# Mutating a minibinder against a Nostocales HAD hydrolase-like protein

Target, a HAD hydrolase-like protein from Nostocales: MTKILFLDLDGTIREPITGKFIDFPLNQRLIEGADKAIEFYKNQGWILIGITNQGGVEAGYKSLDDCILEQKQTLFEAIQIDSIFFCPDFKGRKCVQVTRDVVFKYSFDDEQYWQPVHNPNNVYSFRKPGTGMLRLAIEKLTQQHENDFINRCWISEDDECWMVGDRKEDKEAADNLGINYLAADIWRSRFLPGIHEFNLSPREIQFLEGIKLS

Starting minibinder: MSAEEFLRRIEEALDAIDGIQSVQIIPPDSPERKFAVIVRLPPSADDDPDIDDDDEPYNVFRLLPDEDDPEYDLGLVRALADRVREKLRERAR

Computed backbone of the complex, before any changes:
């Protein structure tokens, strides 16, 4: 049984130290409760994968290299995360996978220095609410060949996938792929002080508390 | 107070409330994890048409006691009981 937890980054696990945006790689910190939540899920055997839209690269607010360093900084602060996938463009044609050791660049287009990825019938976008980053991550974890989204991107009935995020695009990406979703503030709340109340389905309770209701 | 005493206080406070269908309390397995108190309320004649029978939600309360501050912890127990009573009143309307 493979358990994959897809994590949005901004507003889910990290926030800027100053201002409204992470405008340089070190201008980030983990959101209260996220560090403990990340550790809990890792210890329960979940593979943790960051999934983030980074349109600021195309918009010119940061360079691609700075965006890569920004994700490396997040991987340094949250050592339990396996890798981070980000989409730097608004059309969702590019995806970068950042690990601690290697950076992989993927494109649906034929571009120098980018590994081509087939986009059958041009139906996929890497940018959330498109499922391209999620599908590519699953393909890499299951060791599928040739980045063939149609023939290779499947999750067995014994596998479990969740998306945690703070924006509607995160929920929509999960829905479009047919995987589970939980809002980021609910997900972090296990480790926050005080009393918190939520209305949760049995499936959400099992994911969040690790128990099956009797 | 201790996790054991906090659990006992929650049980006592909820046992004193009539109308709860079921309670399940999950104590923490580490110092930083919260208690989860999962409360099921009886069905209301007013709310069933809009709720999916297969995925009917539960009221889940999360509480983190402070072992060194029993008055704070008693405040959490009172807040829990008050919230449950309010939920029951809302359903009785």
């Amino acid at each position: 049984m493979t358990k994959i937890l897809f994590l949005d980054l901004d507003g889910t696990i990290r926030e800027p130290i100053t201002g409204k945006f992470i405008d340089f790689p070190l201008n980030q910190r983990l959101i209260e409760g996220a560090d403990k939540a990340i550790e809990f899920y890792k210890n329960q055997g979940w593979i943790l994968i960051g999934i983030t839209n980074q349109g600021g690269v195309e918009a010119g607010y940061k360079s691609l290299d700075d965006c890569i360093l920004e994700q490396k900084q997040t991987l340094f602060e949250a050592i339990q995360i396996d890798s981070i996938f980000f989409c730097p463009d608004f059309k969702g044609r590019k995806c970068v996978q950042v690990t601690r050791d290697v950076v992989f660049k993927y494109s649906f287009d034929d571009e120098q220095y980018w590994q081509p990825v087939h986009n059958p019938n041009n139906v996929y976008s890497f940018r959330k609410p498109g499922t391209g980053m999620l599908r590519l991550a699953i393909e890499k974890l299951t060791q599928q060949h040739e980045n063939d989204f149609i023939n290779r991107c499947w999750i067995s009935e014994d596998d479990e996938c969740w998306m945690v995020g703070d924006r509607k695009e995160d929920k929509e990406a999960a829905d479009n792929l047919g995987i589970n979703y939980l809002a980021a503030d609910i997900w972090r709340s296990r480790f926050l002080p005080g009393i918190h109340e939520f209305n949760l389905s049995p499936r959400e309770i099992q994911f969040l508390e690790g128990i099956k209701l009797s | 107070m201790s996790a054991e005493e906090f659990l006992r206080r929650i049980e006592e406070a909820l046992d004193a409330i009539d109308g709860i269908q079921s309670v399940q309390i999950i104590p923490p397995d580490s110092p930083e994890r919260k208690f989860a108190v999962i409360v099921r309320l009886p069905p209301s004649a007013d709310d069933d048409p809009d709720i999916d029978d297969d995925d009917e939600p539960y009221n889940v309360f999360r509480l983190l006691p402070d072992e060194d501050d029993p008055e704070y912890d008693l405040g959490l127990v009172r807040a829990l009981a008050d919230r449950v009573r309010e939920k029951l009143r809302e359903r009785a309307r």

Every structure and binding outcome described here is predicted by computation, not measured.

## Trial 1: K34A

The binder's loop residue K34 hydrogen-bonds to target H196 and the backbone of S189 and L192, and lies against R190, L192 and P193. With alanine here, predicted affinity is far higher, and K34A becomes the current lead.

A34 makes a main-chain hydrogen bond with target R190, and binder L64 gains another with G194. Removing the long side chain probably lets the two backbones settle together.

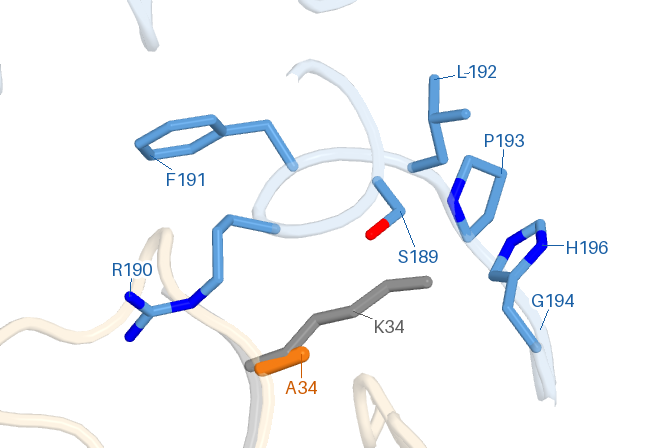
K34A beside target S189 through G194 and H196, with the old side chain gray, the new one orange and target residues blue. The close-ups each come from a single predicted structure, whose polar contacts are dashed; some don't hold up in repeat predictions, and the text doesn't count them.

## Trial 2: I26L

On the binder's first strand, I26 rests against target E209 and I211. Leucine leaves predicted affinity about the same and is not kept. It touches the same two residues, so the branching of the side chain seems to matter little.

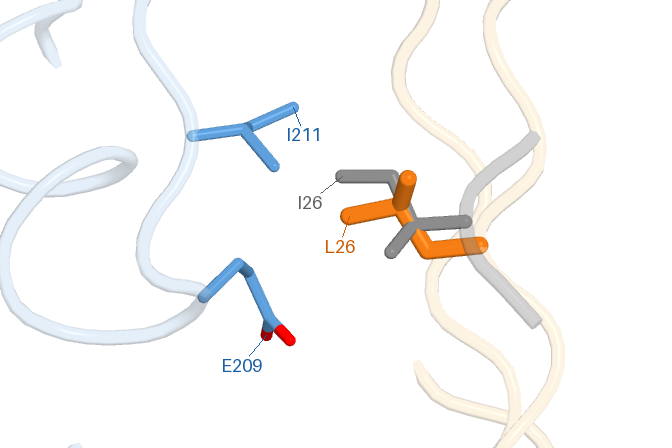
I26L with target E209 and I211.

## Trial 3: F61R

F61, on the binder's third strand, lies against target E197. Arginine is predicted to destabilize the complex severely, and the current lead stands.

No reliable binding mode emerges. A charge pair with E197 looks attractive, but binder R83 and K87 already engage that glutamate, and a third cation may crowd them.

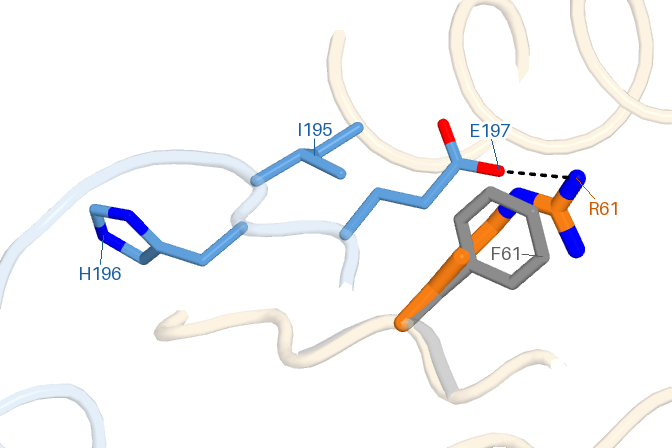
F61R with target I195, H196 and E197.

## Trial 4: K87M

From the binder's second helix, K87 forms a salt bridge with target E197. The methionine variant underperforms in silico and is dropped.

M87 only grazes E197, and binder R62 loses its contacts with target I186 and L208. The missing positive charge is the simplest explanation.

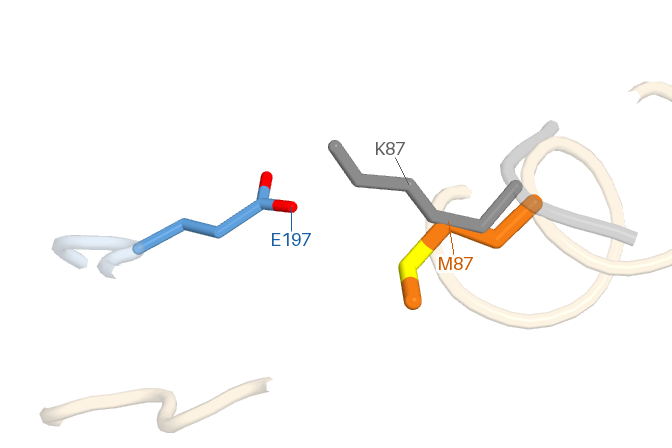
K87M with target E197.

## Trial 5: L76F and L80W

Both leucines belong to the binder's second helix, where L76 touches target G194 and L80 just reaches I195. With the two aromatics, predicted affinity is far lower, so neither is kept.

The binder has no convincing placement on the target. The rings may be too bulky for this helix face, though either mutation could be responsible.

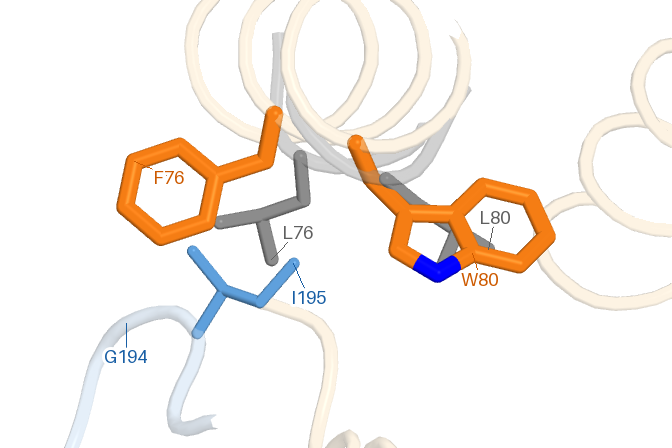
L76F and L80W, superimposed on the current lead's pose, with target G194 and I195.

## Trial 6: R33N and A34Q

In the binder's loop, R33 contacts target F40, F191 and the similarly charged R190, while A34 bonds to the R190 backbone. This pair underperforms the current lead in silico and is set aside.

N33 retains only F191. Q34 trades the main-chain bond for hydrogen bonds to the backbone of S189 and L192, much like the original lysine. Either the shorter reach at 33 or the renewed bulk at 34 could be the cost.

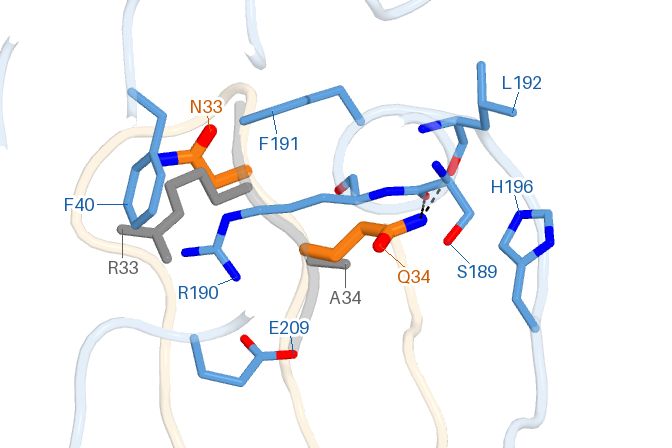
R33N and A34Q with target residues including F40, S189, R190, F191 and L192.

## Trial 7: D54N and L76A

Binder D54 sits in a loop that skims target P202, and helical L76 covers G194. Together these mutations are predicted to destabilize the complex greatly, and both are discarded.

There is no dependable docked structure to inspect. I suspect the lost leucine packing, since D54 is peripheral, but the two effects are not separated.

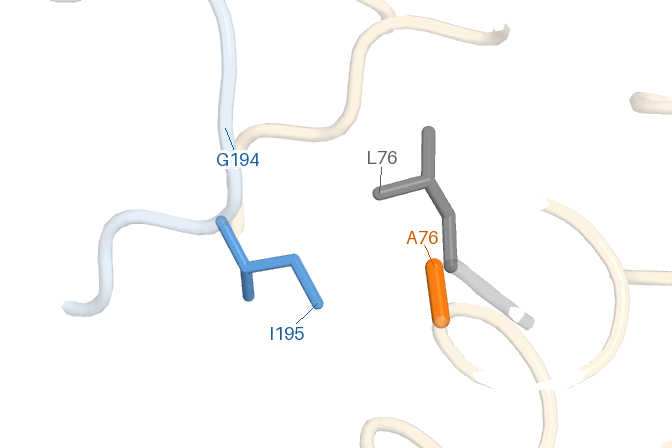
L76A with target G194 and I195.

## Trial 8: L64Q and R83E

The binder's loop residue L64 lies over target L192 and P193 and bonds to the G194 backbone, while helical R83 pairs with E197. Predicted affinity is much lower for the double mutant, leaving the current lead in place.

Again the binding mode is unresolved. Glutamate would be expected to repel E197, and glutamine gives up a hydrophobic contact; either or both may matter.

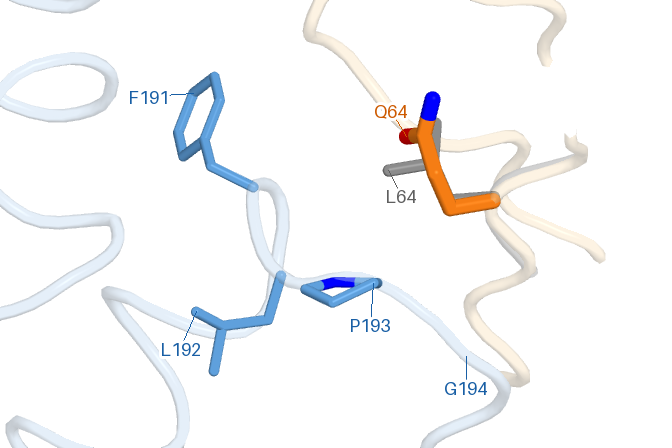
L64Q with target F191, L192, P193 and G194.

## Trial 9: I26H and K87R

Binder I26 contacts target E209 and I211, and K87 pairs with E197. This variant outperforms in silico, so both mutations join K34A in the current lead.

H26 stays against I211, and R87 preserves the salt bridge. Binder I38 picks up target I211, while R62 gains F198 and loses L208. Arginine may meet the glutamate with better geometry, but neither mutation can be credited alone.

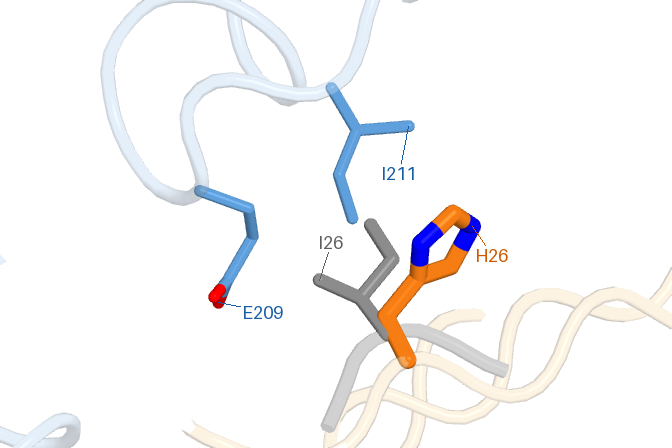
I26H with target E209 and I211.

## Trial 10: L63H

L63, on the binder's third strand, sits against target I195. Histidine gives far lower predicted affinity and is not carried forward.

H63 makes only glancing contact with G194 and I195. Binder L64 and Y72 both lose their hydrogen bonds to G194, and R33 leaves target F40. Leucine's hydrophobic fit probably holds this stretch where those bonds can form.

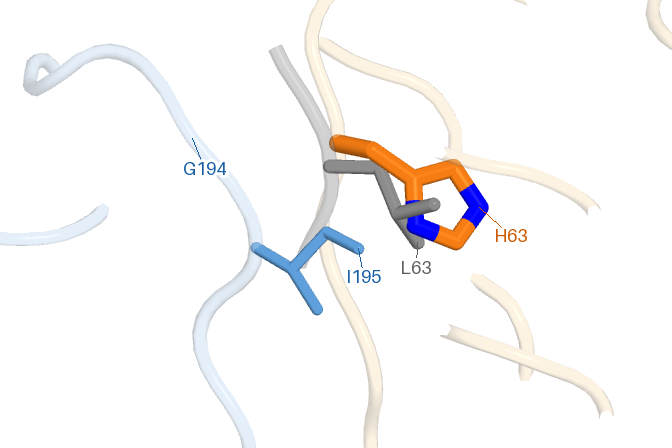
L63H with target G194 and I195.

## Trial 11: R62Y

On the same binder strand, R62 pairs with the target's H196 backbone, hydrogen-bonds to S189 and the R190 backbone, touches F198 and forms a salt bridge with E209. Its charge also lies near that of R190. Tyrosine is predicted to stabilize the complex substantially and enters the current lead.

Y62 keeps the strand pairing, nestles against R190, F198 and E209, and hydrogen-bonds to E209. Binder R33 gains a bond to the target's L208 backbone. A neutral ring likely fills this site without repelling R190, while still offering E209 a polar partner.

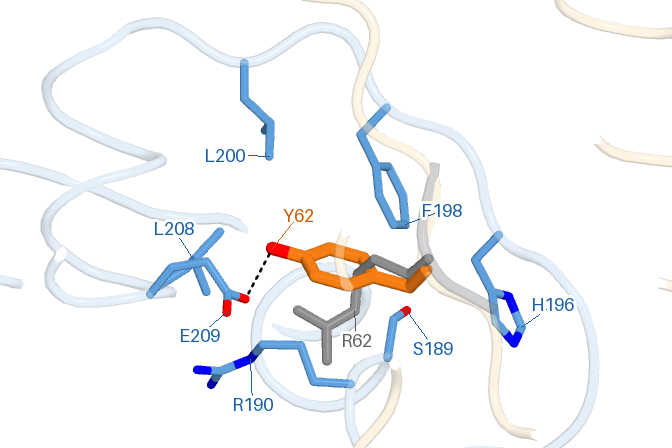
R62Y with target residues including R190, H196, F198 and E209.

## Trial 12: V60F and R83Y

The binder's strand residue V60 pairs with the target's F198 backbone and touches L200 and I205; R83 contacts I195 and bridges to E197. Predicted affinity is essentially unchanged, and neither mutation is adopted.

F60 adds packing against F198 and E209, while binder Y62 loses F198. Y83 touches I195 and E197 without a salt bridge. Gains and losses may cancel.

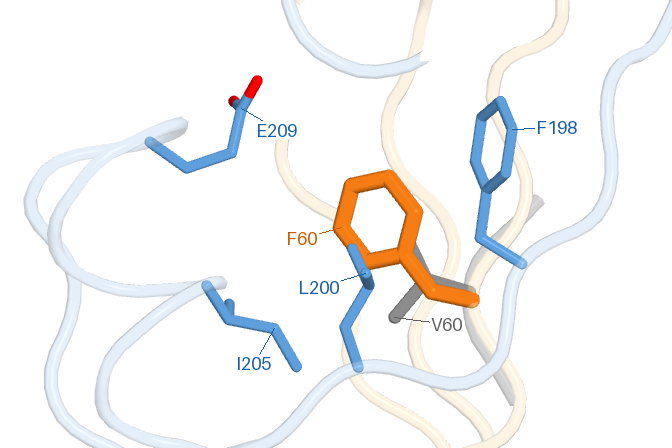
V60F with target F198, L200, I205 and E209.

## Trial 13: A79E

A79, on the binder's second helix, touches target I195. Glutamate performs about equally in silico, so alanine stays. E79 keeps that contact and finds no charged partner, which may explain the indifference.

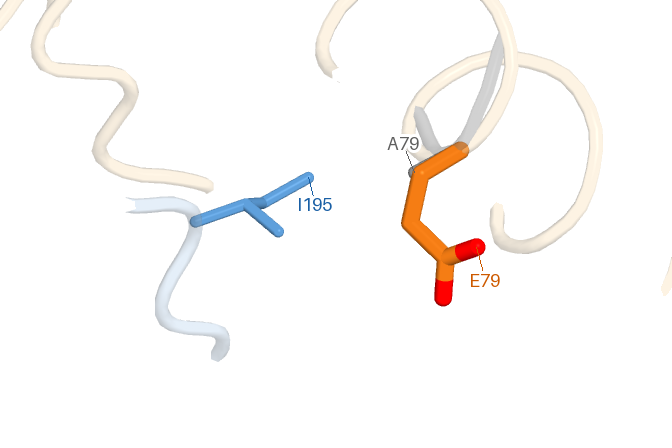
A79E with target I195.

## Trial 14: R33P and F61A

Binder R33 now touches target F40 and F191, bonds to the L208 backbone and bridges to E209; F61 lies against E197. The pair is predicted to destabilize the complex and is not retained.

P33 keeps only F191, and A61 touches I195 instead of E197. New contacts appear, including a salt bridge from binder E32 to target R190, but A34 loses its main-chain bond. The rearrangement apparently falls short of replacing the two large side chains.

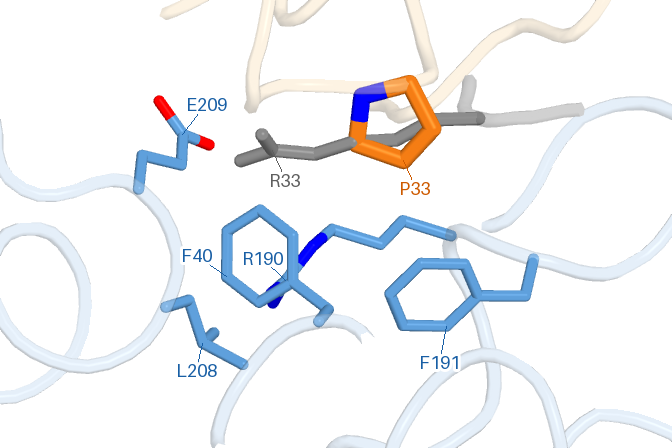
R33P with target F40, R190, F191, L208 and E209.

## Trial 15: L80R

The binder's helical L80 has only marginal contact with target I195. With arginine, the design underperforms badly in silico, and leucine remains.

R80 finds no consistent target partner, and binder L76, A79 and R83 lose packing against G194 or I195. L80 probably helps seat the helix, a job poorly suited to a charged residue.

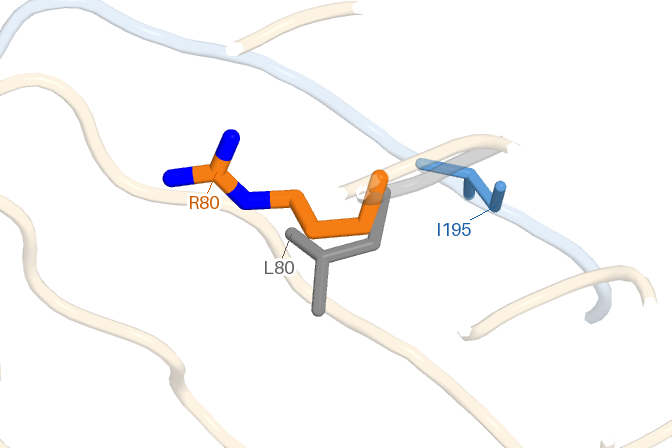
L80R with target I195.

## The final design: I26H, K34A, R62Y and K87R

The best design comes from trial 11, with a confidently modelled interface and far higher predicted affinity than the start.

Final sequence: MSAEEFLRRIEEALDAIDGIQSVQIHPPDSPERAFAVIVRLPPSADDDPDIDDDDEPYNVFYLLPDEDDPEYDLGLVRALADRVRERLRERAR

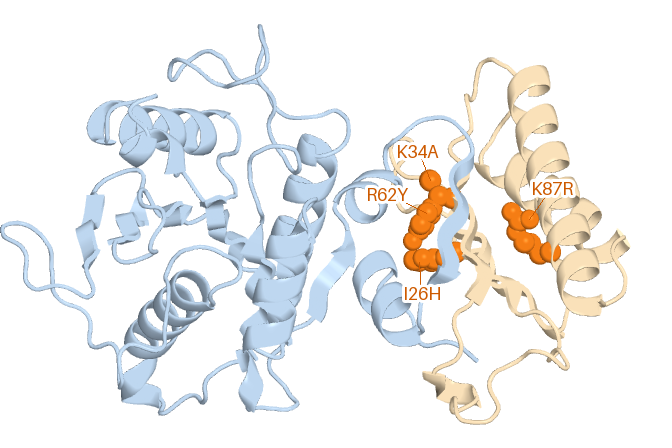
The final complex, with the target pale blue, the binder pale orange and the I26H, K34A, R62Y and K87R side chains as orange spheres.

The predictions favor a binder that pairs its backbone with the target's strand and adjoining loop: binder Y58, V60, Y62 and L64 bond to target L200, F198, H196 and G194, respectively. The clearest side-chain gains come from a small residue at binder position 34 and a neutral, hydrogen-bonding aromatic at 62, between target R190 and E209.

Around target G194 and I195, the models favor leucine at binder 63 and 80, and probably at 64 and 76. Near E197, they favor phenylalanine at 61 and a cation at 87. Arginine suits 33 and 83, though that evidence comes from paired mutations, and tyrosine at 83 is tolerated alongside V60F. Positions 26 and 79 allow some variation.

The changes to avoid are a long side chain at 34, arginine at 61 or 80, histidine at 63, loss of the charge at 87 and, probably, an acid facing target E197.